Antibody Fv variants against a bacterial GIY-YIG domain-containing protein

The starting design was an antibody Fv that sat against strands and an adjoining helix of a bacterial GIY-YIG domain-containing protein, mainly through its heavy chain. All structures and binding effects described here were computed, not measured, and may be mistaken.

Target sequence: MYYVYILRSSKSNILYYGYTEDLKKRFNEHNNGKSKFTKGHLPWKLVFYCAFVNKQKAKDFELYLKSGSGKAFVYKRLVDVALVKDVKGNE

Starting design: VH: EVQLVQSGAEVKKPGSSVKVSCKASGGTLLHSYTSWVRQAPGQGLEWMGGILVIVDQTNYAQKFQGRVTITADESTSTAYMELSSLRSEDTAVYYCARSRGEFFDFLLDSWGQGTLVTVSS VL: NFMLTQPHSVSESPGKTVTISCTRSSGSIGRNYVYWYQQRPGSAPTTVIYRNNKRPSGVPDRFSGSIDSSSNSASLTISGLKTEDEADYYCQSGSLIEIVIVFGGGTKLTVL

Predicted structure:
Amino acid sequence: MYYVYILRSSKSNILYYGYTEDLKKRFNEHNNGKSKFTKGHLPWKLVFYCAFVNKQKAKDFELYLKSGSGKAFVYKRLVDVALVKDVKGNE
Amino acid sequence: EVQLVQSGAEVKKPGSSVKVSCKASGGTLLHSYTSWVRQAPGQGLEWMGGILVIVDQTNYAQKFQGRVTITADESTSTAYMELSSLRSEDTAVYYCARSRGEFFDFLLDSWGQGTLVTVSS
Amino acid sequence: NFMLTQPHSVSESPGKTVTISCTRSSGSIGRNYVYWYQQRPGSAPTTVIYRNNKRPSGVPDRFSGSIDSSSNSASLTISGLKTEDEADYYCQSGSLIEIVIVFGGGTKLTVL
Repeated sequence: MYYVYILRSSKSNILYYGYTEDLKKRFNEHNNGKSKFTKGHLPWKLVFYCAFVNKQKAKDFELYLKSGSGKAFVYKRLVDVALVKDVKGNE
Repeated sequence: EVQLVQSGAEVKKPGSSVKVSCKASGGTLLHSYTSWVRQAPGQGLEWMGGILVIVDQTNYAQKFQGRVTITADESTSTAYMELSSLRSEDTAVYYCARSRGEFFDFLLDSWGQGTLVTVSS
Repeated sequence: NFMLTQPHSVSESPGKTVTISCTRSSGSIGRNYVYWYQQRPGSAPTTVIYRNNKRPSGVPDRFSGSIDSSSNSASLTISGLKTEDEADYYCQSGSLIEIVIVFGGGTKLTVL
């Protein structure tokens, strides 16, 4: 499975957007201070993830979420409720 | 359909701990958020905390922070809730309940049968 | 962070309509989904409304849910009341960002 995920910093309330093939390992790396950017904002909570069977679709979705329109969409939907089912079910 | 089966009733003395188990059958807890909810006699439902099993991320209600520990074992599809420093006010039925969905849709759509914990001197 | 307040009890006659309110103390009620559960004595709760206004399979269409932004509340409405509807009812909401779950205090529905 290929994962696209969003972390929220409990310290600074900023969001981090990521891609991984091993969600548990990557989550622990962030919270163990092993990533330069996320190290300064510990601890992190996982607030969203999608699982994809197709690697390219996961990478495409990550790029979308990191764009200005993707970030606006995710921020609005995290407040108003998720679209993960639509993304996963429409493939 | 996922069924949640909890461990049996327990009688405890004040100051001790209790650990309640919740086993999923007909499915997995891996992509689930598993919550623990208690209900004292004649009272309402009270969320204690939960675990997102895929990353072992726990969240606790502030009232229970420091006394509750929630864990899960992926290999046995079992979640656990341990409550320490028990008091008579902790006498309640303890439920496990599951939310499905990678988006943390917090609908509790599967409930265990409940575990009565009685704390008495 | 926030509380959900329900009336302690409501009662109404068979065939009539009852509405149970669920008021959020801070933040908008529309920010997060609201869920409604029915609980009979000795049993675990069961879902009657999810995602504000949707019914699970097997729940009669006389159960409905709504959101009112002006009063910052959700409502469970039960029309055509039957004696079998006598139960405790709980609203529930939460926050995806804060990762918390909050129940209302519960409402005892009596059908006289």

Binder residues carry the prefix H: (heavy chain) or L: (light chain), and unprefixed residues belong to the target. Numbering is sequential along each chain and follows no antibody scheme.

At the start, CDR-H2 laid H:Leu52, H:Ile54 and H:Val55 over a hydrophobic patch of Tyr3, Leu23, Phe27, Leu46 and Tyr49. Beside them, H:Asp56 formed a salt bridge with Lys24, and H:Gln57 hydrogen-bonded to the Leu46 backbone. H:His31 and H:Glu102 met Tyr49, while H:Phe103 and H:Phe104 lay along the strand from Leu46 to Tyr49. L:Ile97 reached Arg8, and L:Ile99 touched Lys45.

1. The CDR-H3 replacement H:G101A ranked better than the starting design. Glycine had made no lasting target contact, whereas alanine rested against Tyr49. The added methyl group probably supplied nonpolar contact with the ring, and may also have stiffened the loop. This design became the current lead.

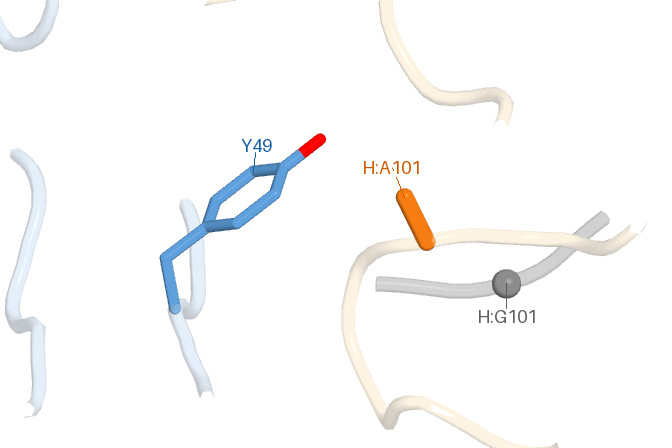
H:G101A beside Tyr49, with the old side chain in gray, the new one in orange and target residues in blue. These views use one predicted model apiece and draw its polar contacts as dashes; the text counts only contacts that most of the models share.

2. H:I54Y, in CDR-H2, scored far below the current lead and was dropped. Isoleucine had nestled among Tyr3, Leu23 and Tyr49, but the tyrosine variant could not be placed reliably. A large ring may not fit this space, although the uncertain structure left that unconfirmed.

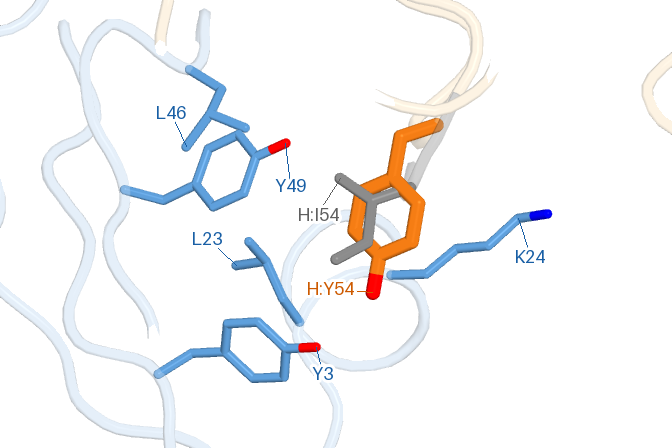
H:I54Y with Tyr3, Leu23, Lys24, Leu46 and Tyr49.

3. Together, H:L52I in CDR-H2 and L:I97W in CDR-L3 were predicted to strengthen binding. H:Ile52 only grazed Leu46, against which leucine had rested. L:Ile97 had touched Arg8 and Leu83, whereas tryptophan spread across Arg8, Asn13, Leu15, Leu78 and Val79, with its backbone hydrogen-bonded to Arg8. CDR-H3 also gained contact with Cys50 and Phe73 and lost it with Val47. Burial of the broad indole ring was a plausible cause, but neither replacement was tested alone. Both were carried forward.

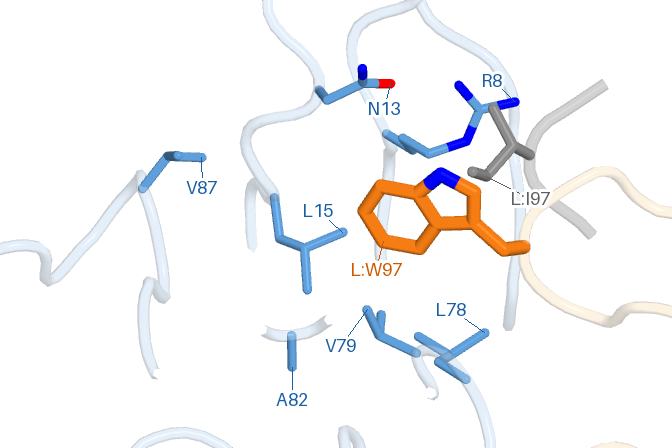
L:I97W among Arg8, Asn13, Leu15, Leu78 and Val79.

4. With H:L30I in CDR-H1, the ranking was essentially unchanged. Both isomers merely brushed Tyr49, so their different branching probably mattered little at this peripheral site. H:Glu102 lost contact with Cys50 at no evident cost. The current lead was retained.

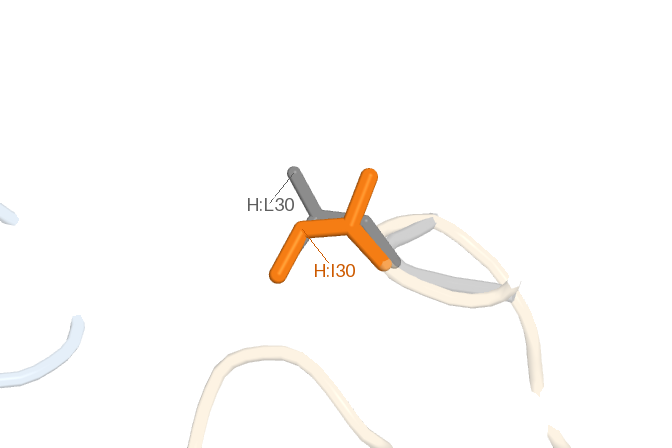
H:L30I, with no target residue near enough to be drawn.

5. The predicted effect of L:G27L, in CDR-L1, was neutral. Glycine had scarcely reached Asp80, while leucine lay against both Asp80 and Ala82. However, H:Glu102 parted from Cys50 and L:Leu96 from Arg77. The new contact with a target loop may have been worth little, or been offset by these losses. It was not kept.

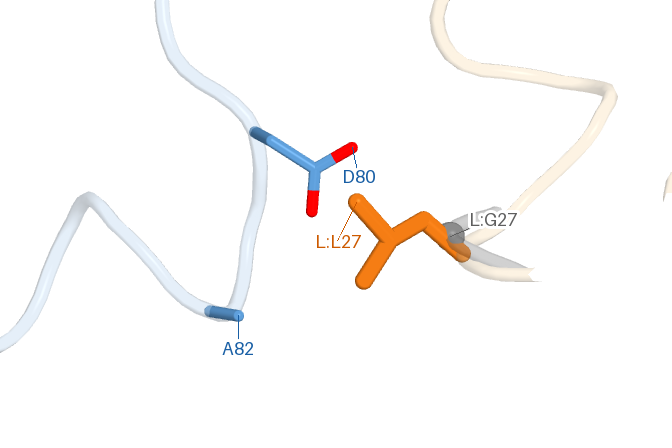
L:G27L beside Asp80 and Ala82.

6. H:I54Y, now applied to design 3, ranked far worse than that lead. The isoleucine contacts with Tyr3, Leu23 and Tyr49 again gave way to an unreliable pose. The repeat suggested a local limit on side-chain size or shape that the intervening replacements had not relieved. Isoleucine stayed.

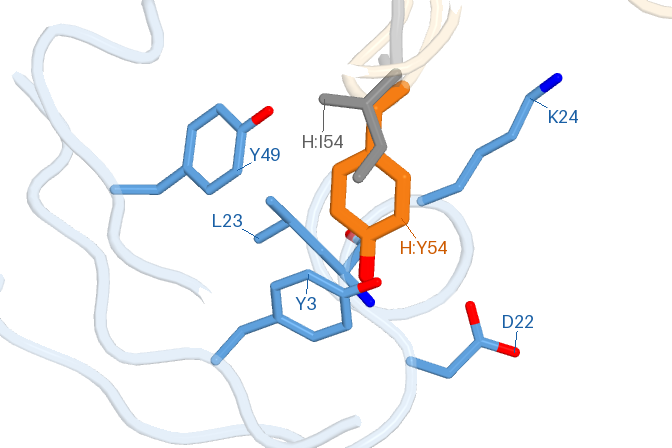
H:I54Y overlaid on the earlier design's pose, with Tyr3, Asp22, Leu23, Lys24 and Tyr49.

7. The paired reversions H:A101G and L:W97I were far inferior by the score and were discarded. Glycine gave up the Tyr49 contact, and neighboring CDR-H3 residues lost contacts with Tyr49 and Cys50. L:Ile97 kept the backbone hydrogen bond to Arg8 and touched Asp80 and Leu83, but no longer reached Asn13, Leu15, Leu78 or Val79. Reduced packing at both sites could explain the result, though their shares could not be separated.

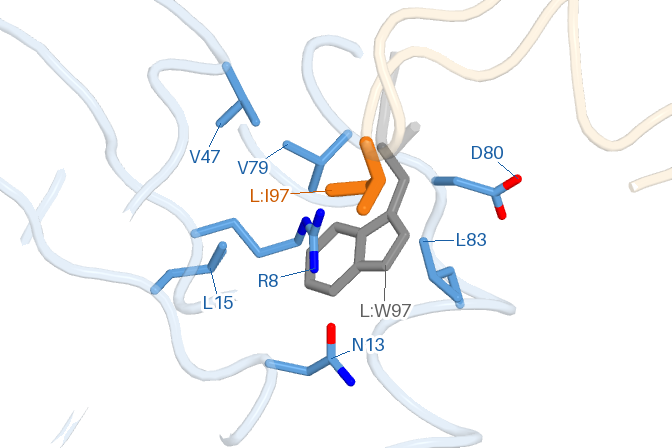
L:W97I with Arg8, Asn13, Leu15, Val79, Asp80 and Leu83.

8. H:I54F was predicted to weaken binding greatly. Phenylalanine met the same Tyr3, Leu23 and Tyr49 as isoleucine, and only the contact of L:Ile99 with Lys45 disappeared, so the contacts did not account for so large a drop. Taken with the tyrosine designs, this pointed to aromatic bulk, more than the hydroxyl group, as the likely problem. The current lead stood.

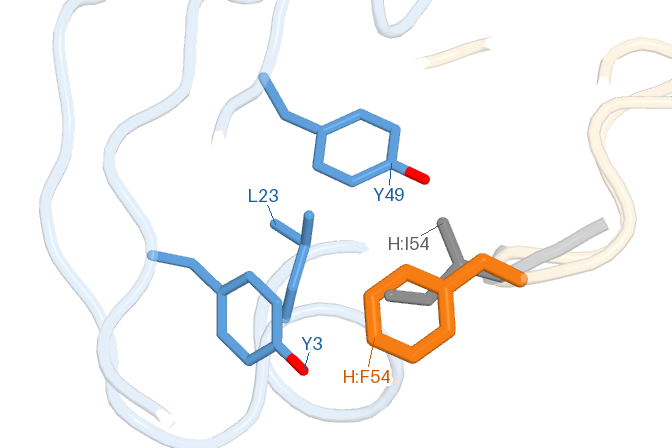
H:I54F among Tyr3, Leu23 and Tyr49.

9. A design carrying L:G30Q in CDR-L1 scored about level with the current lead and was not adopted. Like glycine, glutamine only skimmed Arg77, so its amide apparently found no partner. Elsewhere, L:Arg31 gained a hydrogen bond to the Tyr75 backbone and H:Glu102 left Cys50.

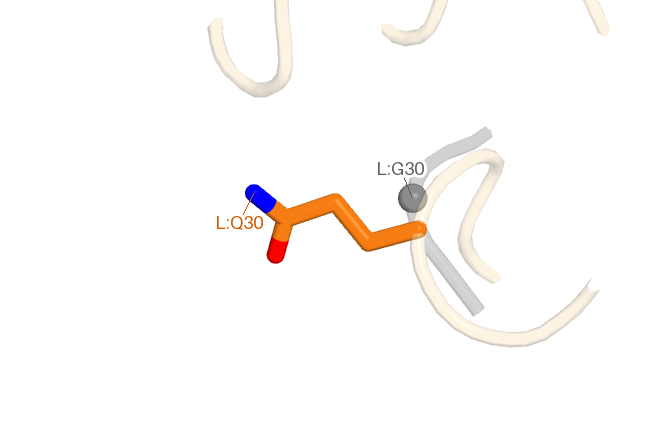
L:G30Q, with no target residue within drawing distance.

10. Combining H:S99A in CDR-H3 with L:W97L had a negative predicted effect. Neither H:Ser99 nor H:Ala99 steadily touched the target. L:Leu97 held on to Arg8 and Val79 and added Asp80, but lost Asn13, Leu15 and Leu78, while its neighbors released Arg77 and Lys45. Leucine probably covered this surface less fully than tryptophan, although an indirect effect of H:S99A remained possible. Neither was kept.

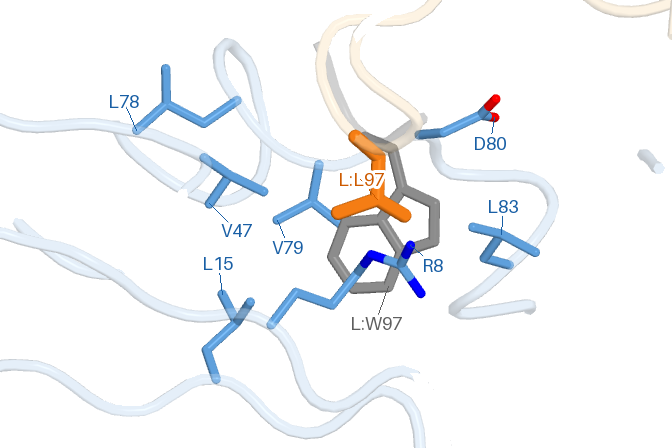
L:W97L with Arg8, Leu15, Leu78, Val79 and Asp80.

11. L:L96M, in CDR-L3, ranked about the same as the current lead, which remained in place. Leucine had contacted Arg77 and Leu78, and methionine kept only Leu78. H:Phe103 gained contact with Phe48 and a main-chain hydrogen bond with Tyr49, while L:Ile99 lost Lys45. A different hydrophobic side chain beside Leu78 appeared to serve equally well.

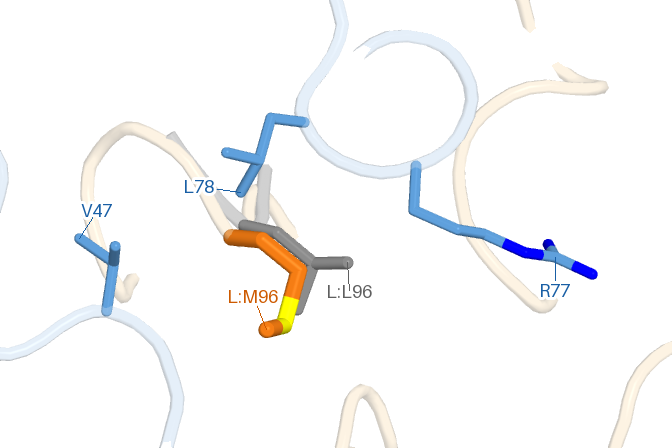
L:L96M near Val47, Arg77 and Leu78.

12. The heavy-chain pair H:Q57E and H:N59Y, both in CDR-H2, scored far below the current lead. Glutamate touched Phe27 but lost glutamine's contacts with Lys45 and Leu46, including the hydrogen bond to the Leu46 backbone. Tyrosine leaned on Lys45 without the hydrogen bond that asparagine had made, and the salt bridge from H:Asp56 to Lys24 also vanished. This polar network probably suited amides, which can donate hydrogen bonds as a carboxylate cannot. The pair was rejected with its separate effects unresolved.

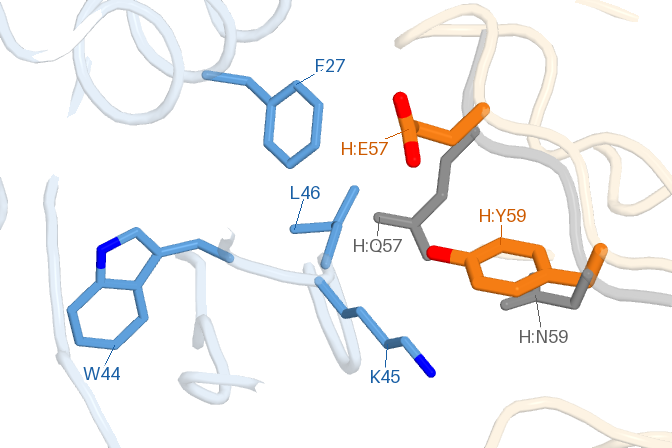
H:Q57E and H:N59Y with Phe27, Trp44, Lys45 and Leu46.

13. For H:F104W in CDR-H3 together with L:W97E, the predicted effect was strongly negative. H:Trp104 preserved phenylalanine's contacts with Phe48, Phe73 and Arg77 but not Leu78, and the loop lost Cys50. L:Glu97 retained only Arg8. A charge beside that arginine seemed a poor substitute for broad nonpolar coverage, though the larger heavy-chain ring may also have contributed. Both were set aside.

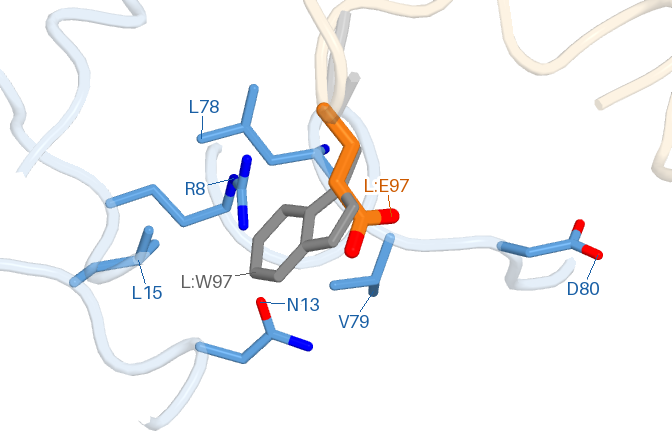
L:W97E with Arg8, Asn13, Leu15, Leu78, Val79 and Asp80.

14. The design with H:N59W and L:W97Q ranked far worse and was not carried forward. H:Trp59 lost asparagine's hydrogen bond to Lys45 and found no stable contact. L:Gln97 kept its backbone bond to Arg8, but exchanged the indole's packing for contact with Val47 and a hydrogen bond to the Asp80 backbone. The binder shifted, and CDR-H3 lost contacts with Tyr49 and Cys50. Either replacement could have driven the movement.

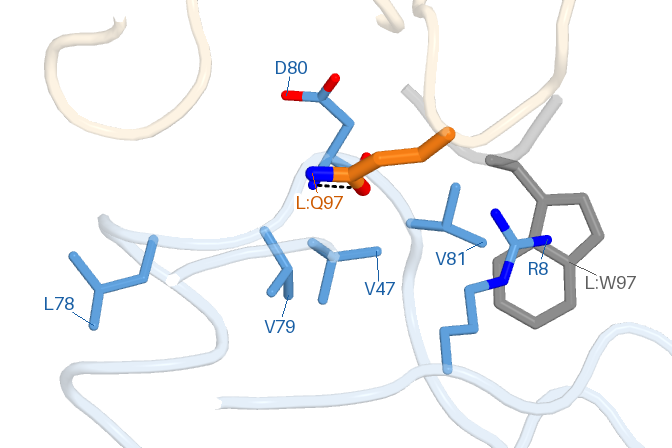
L:W97Q with Arg8, Val47, Leu78, Val79 and Asp80, the old binder superposed on the new pose.

15. L:N32F in CDR-L1 plus L:L96I made no clear difference to the score. Asparagine had hardly touched Arg77, whereas phenylalanine lay against Leu78 and Asp80, and L:Trp97 gained a main-chain hydrogen bond with Leu78. Meanwhile, L:Ile96 kept Leu78 but lost Arg77, and L:Tyr33 lost its hydrogen bond to Arg77. Gains and losses may have cancelled, and the current lead was unchanged.

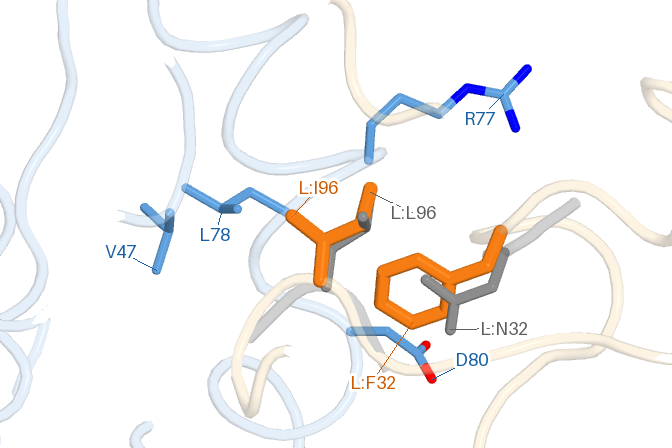
L:L96I and L:N32F near Val47, Arg77, Leu78 and Asp80.

16. L:Y33T, in CDR-L1, was predicted to leave binding much as it was. Tyrosine had lain against Arg77 and hydrogen-bonded to it, while the shorter threonine made no persistent contact. CDR-L3 also lost contacts with Arg77 and Lys45, and the H:Thr58 backbone gained a hydrogen bond to Lys45. These light-chain contacts with Arg77 thus seemed dispensable or easily compensated. Tyrosine was retained.

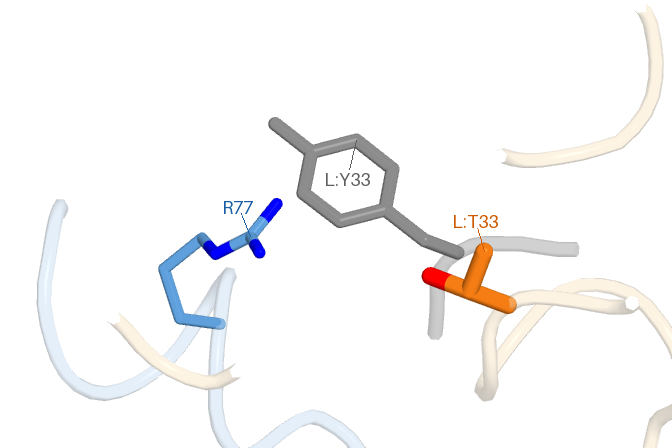
L:Y33T beside Arg77.

17. H:F103G, in CDR-H3, scored above the current lead and replaced it. Phenylalanine had touched Cys50, whereas glycine formed a backbone-to-backbone hydrogen bond with Tyr49. H:Glu102 traded its Cys50 contact for a hydrogen bond to the Ala51 backbone. Removing the ring may have let a more flexible loop settle against the strand. The Tyr49 bond was unlikely to be the whole explanation, since it had also appeared in design 11 without a gain.

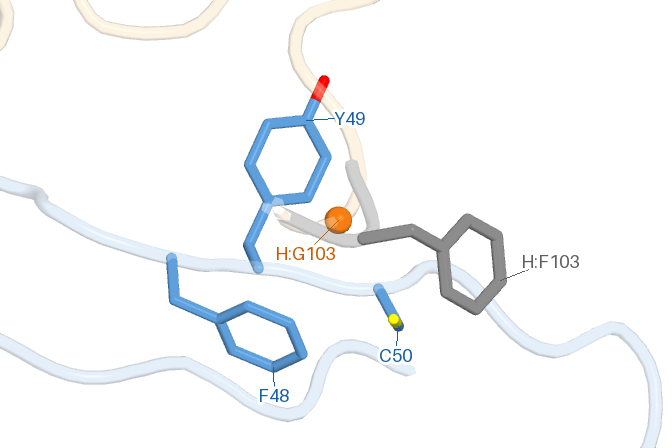
H:F103G alongside Phe48, Tyr49 and Cys50.

Design 17 was the best overall, carrying H:L52I, H:G101A, H:F103G and L:I97W. It ranked far better than the starting design, and its interface was predicted with confidence.

Final design: VH: EVQLVQSGAEVKKPGSSVKVSCKASGGTLLHSYTSWVRQAPGQGLEWMGGIIVIVDQTNYAQKFQGRVTITADESTSTAYMELSSLRSEDTAVYYCARSRAEGFDFLLDSWGQGTLVTVSS VL: NFMLTQPHSVSESPGKTVTISCTRSSGSIGRNYVYWYQQRPGSAPTTVIYRNNKRPSGVPDRFSGSIDSSSNSASLTISGLKTEDEADYYCQSGSLWEIVIVFGGGTKLTVL

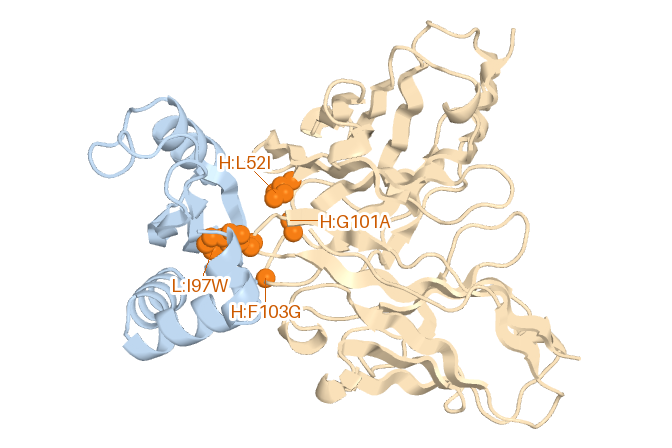
The whole final complex, with the target in pale blue, the binder in pale orange and side chains that differ from the start as orange spheres.

The predictions favored a binder that lay close along the target strand around Tyr49 and covered the hydrophobic patches nearby. At the strand, they preferred small residues: H:Ala101 against the tyrosine ring and H:Gly103 against its backbone. The patch of Tyr3, Leu23 and Tyr49 suited the branched aliphatic H:Ile54. The surface spanning Arg8, Leu15, Leu78 and Val79 appeared to want the broad aromatic L:Trp97, while H:Phe104 bridged Phe48 and the helix bearing Phe73 and Leu78. The amides H:Gln57 and H:Asn59 supplied hydrogen bonds at Leu46 and Lys45. Support for these last four positions came only from paired replacements.

The predictions disfavored phenylalanine or tyrosine in place of H:Ile54, every design that gave up L:Trp97 for a smaller side chain, and those that disrupted the polar contacts of CDR-H2. Replacements at H:Leu30, at L:Leu96 and across CDR-L1 were tolerated but brought no predicted benefit, even when they added contacts.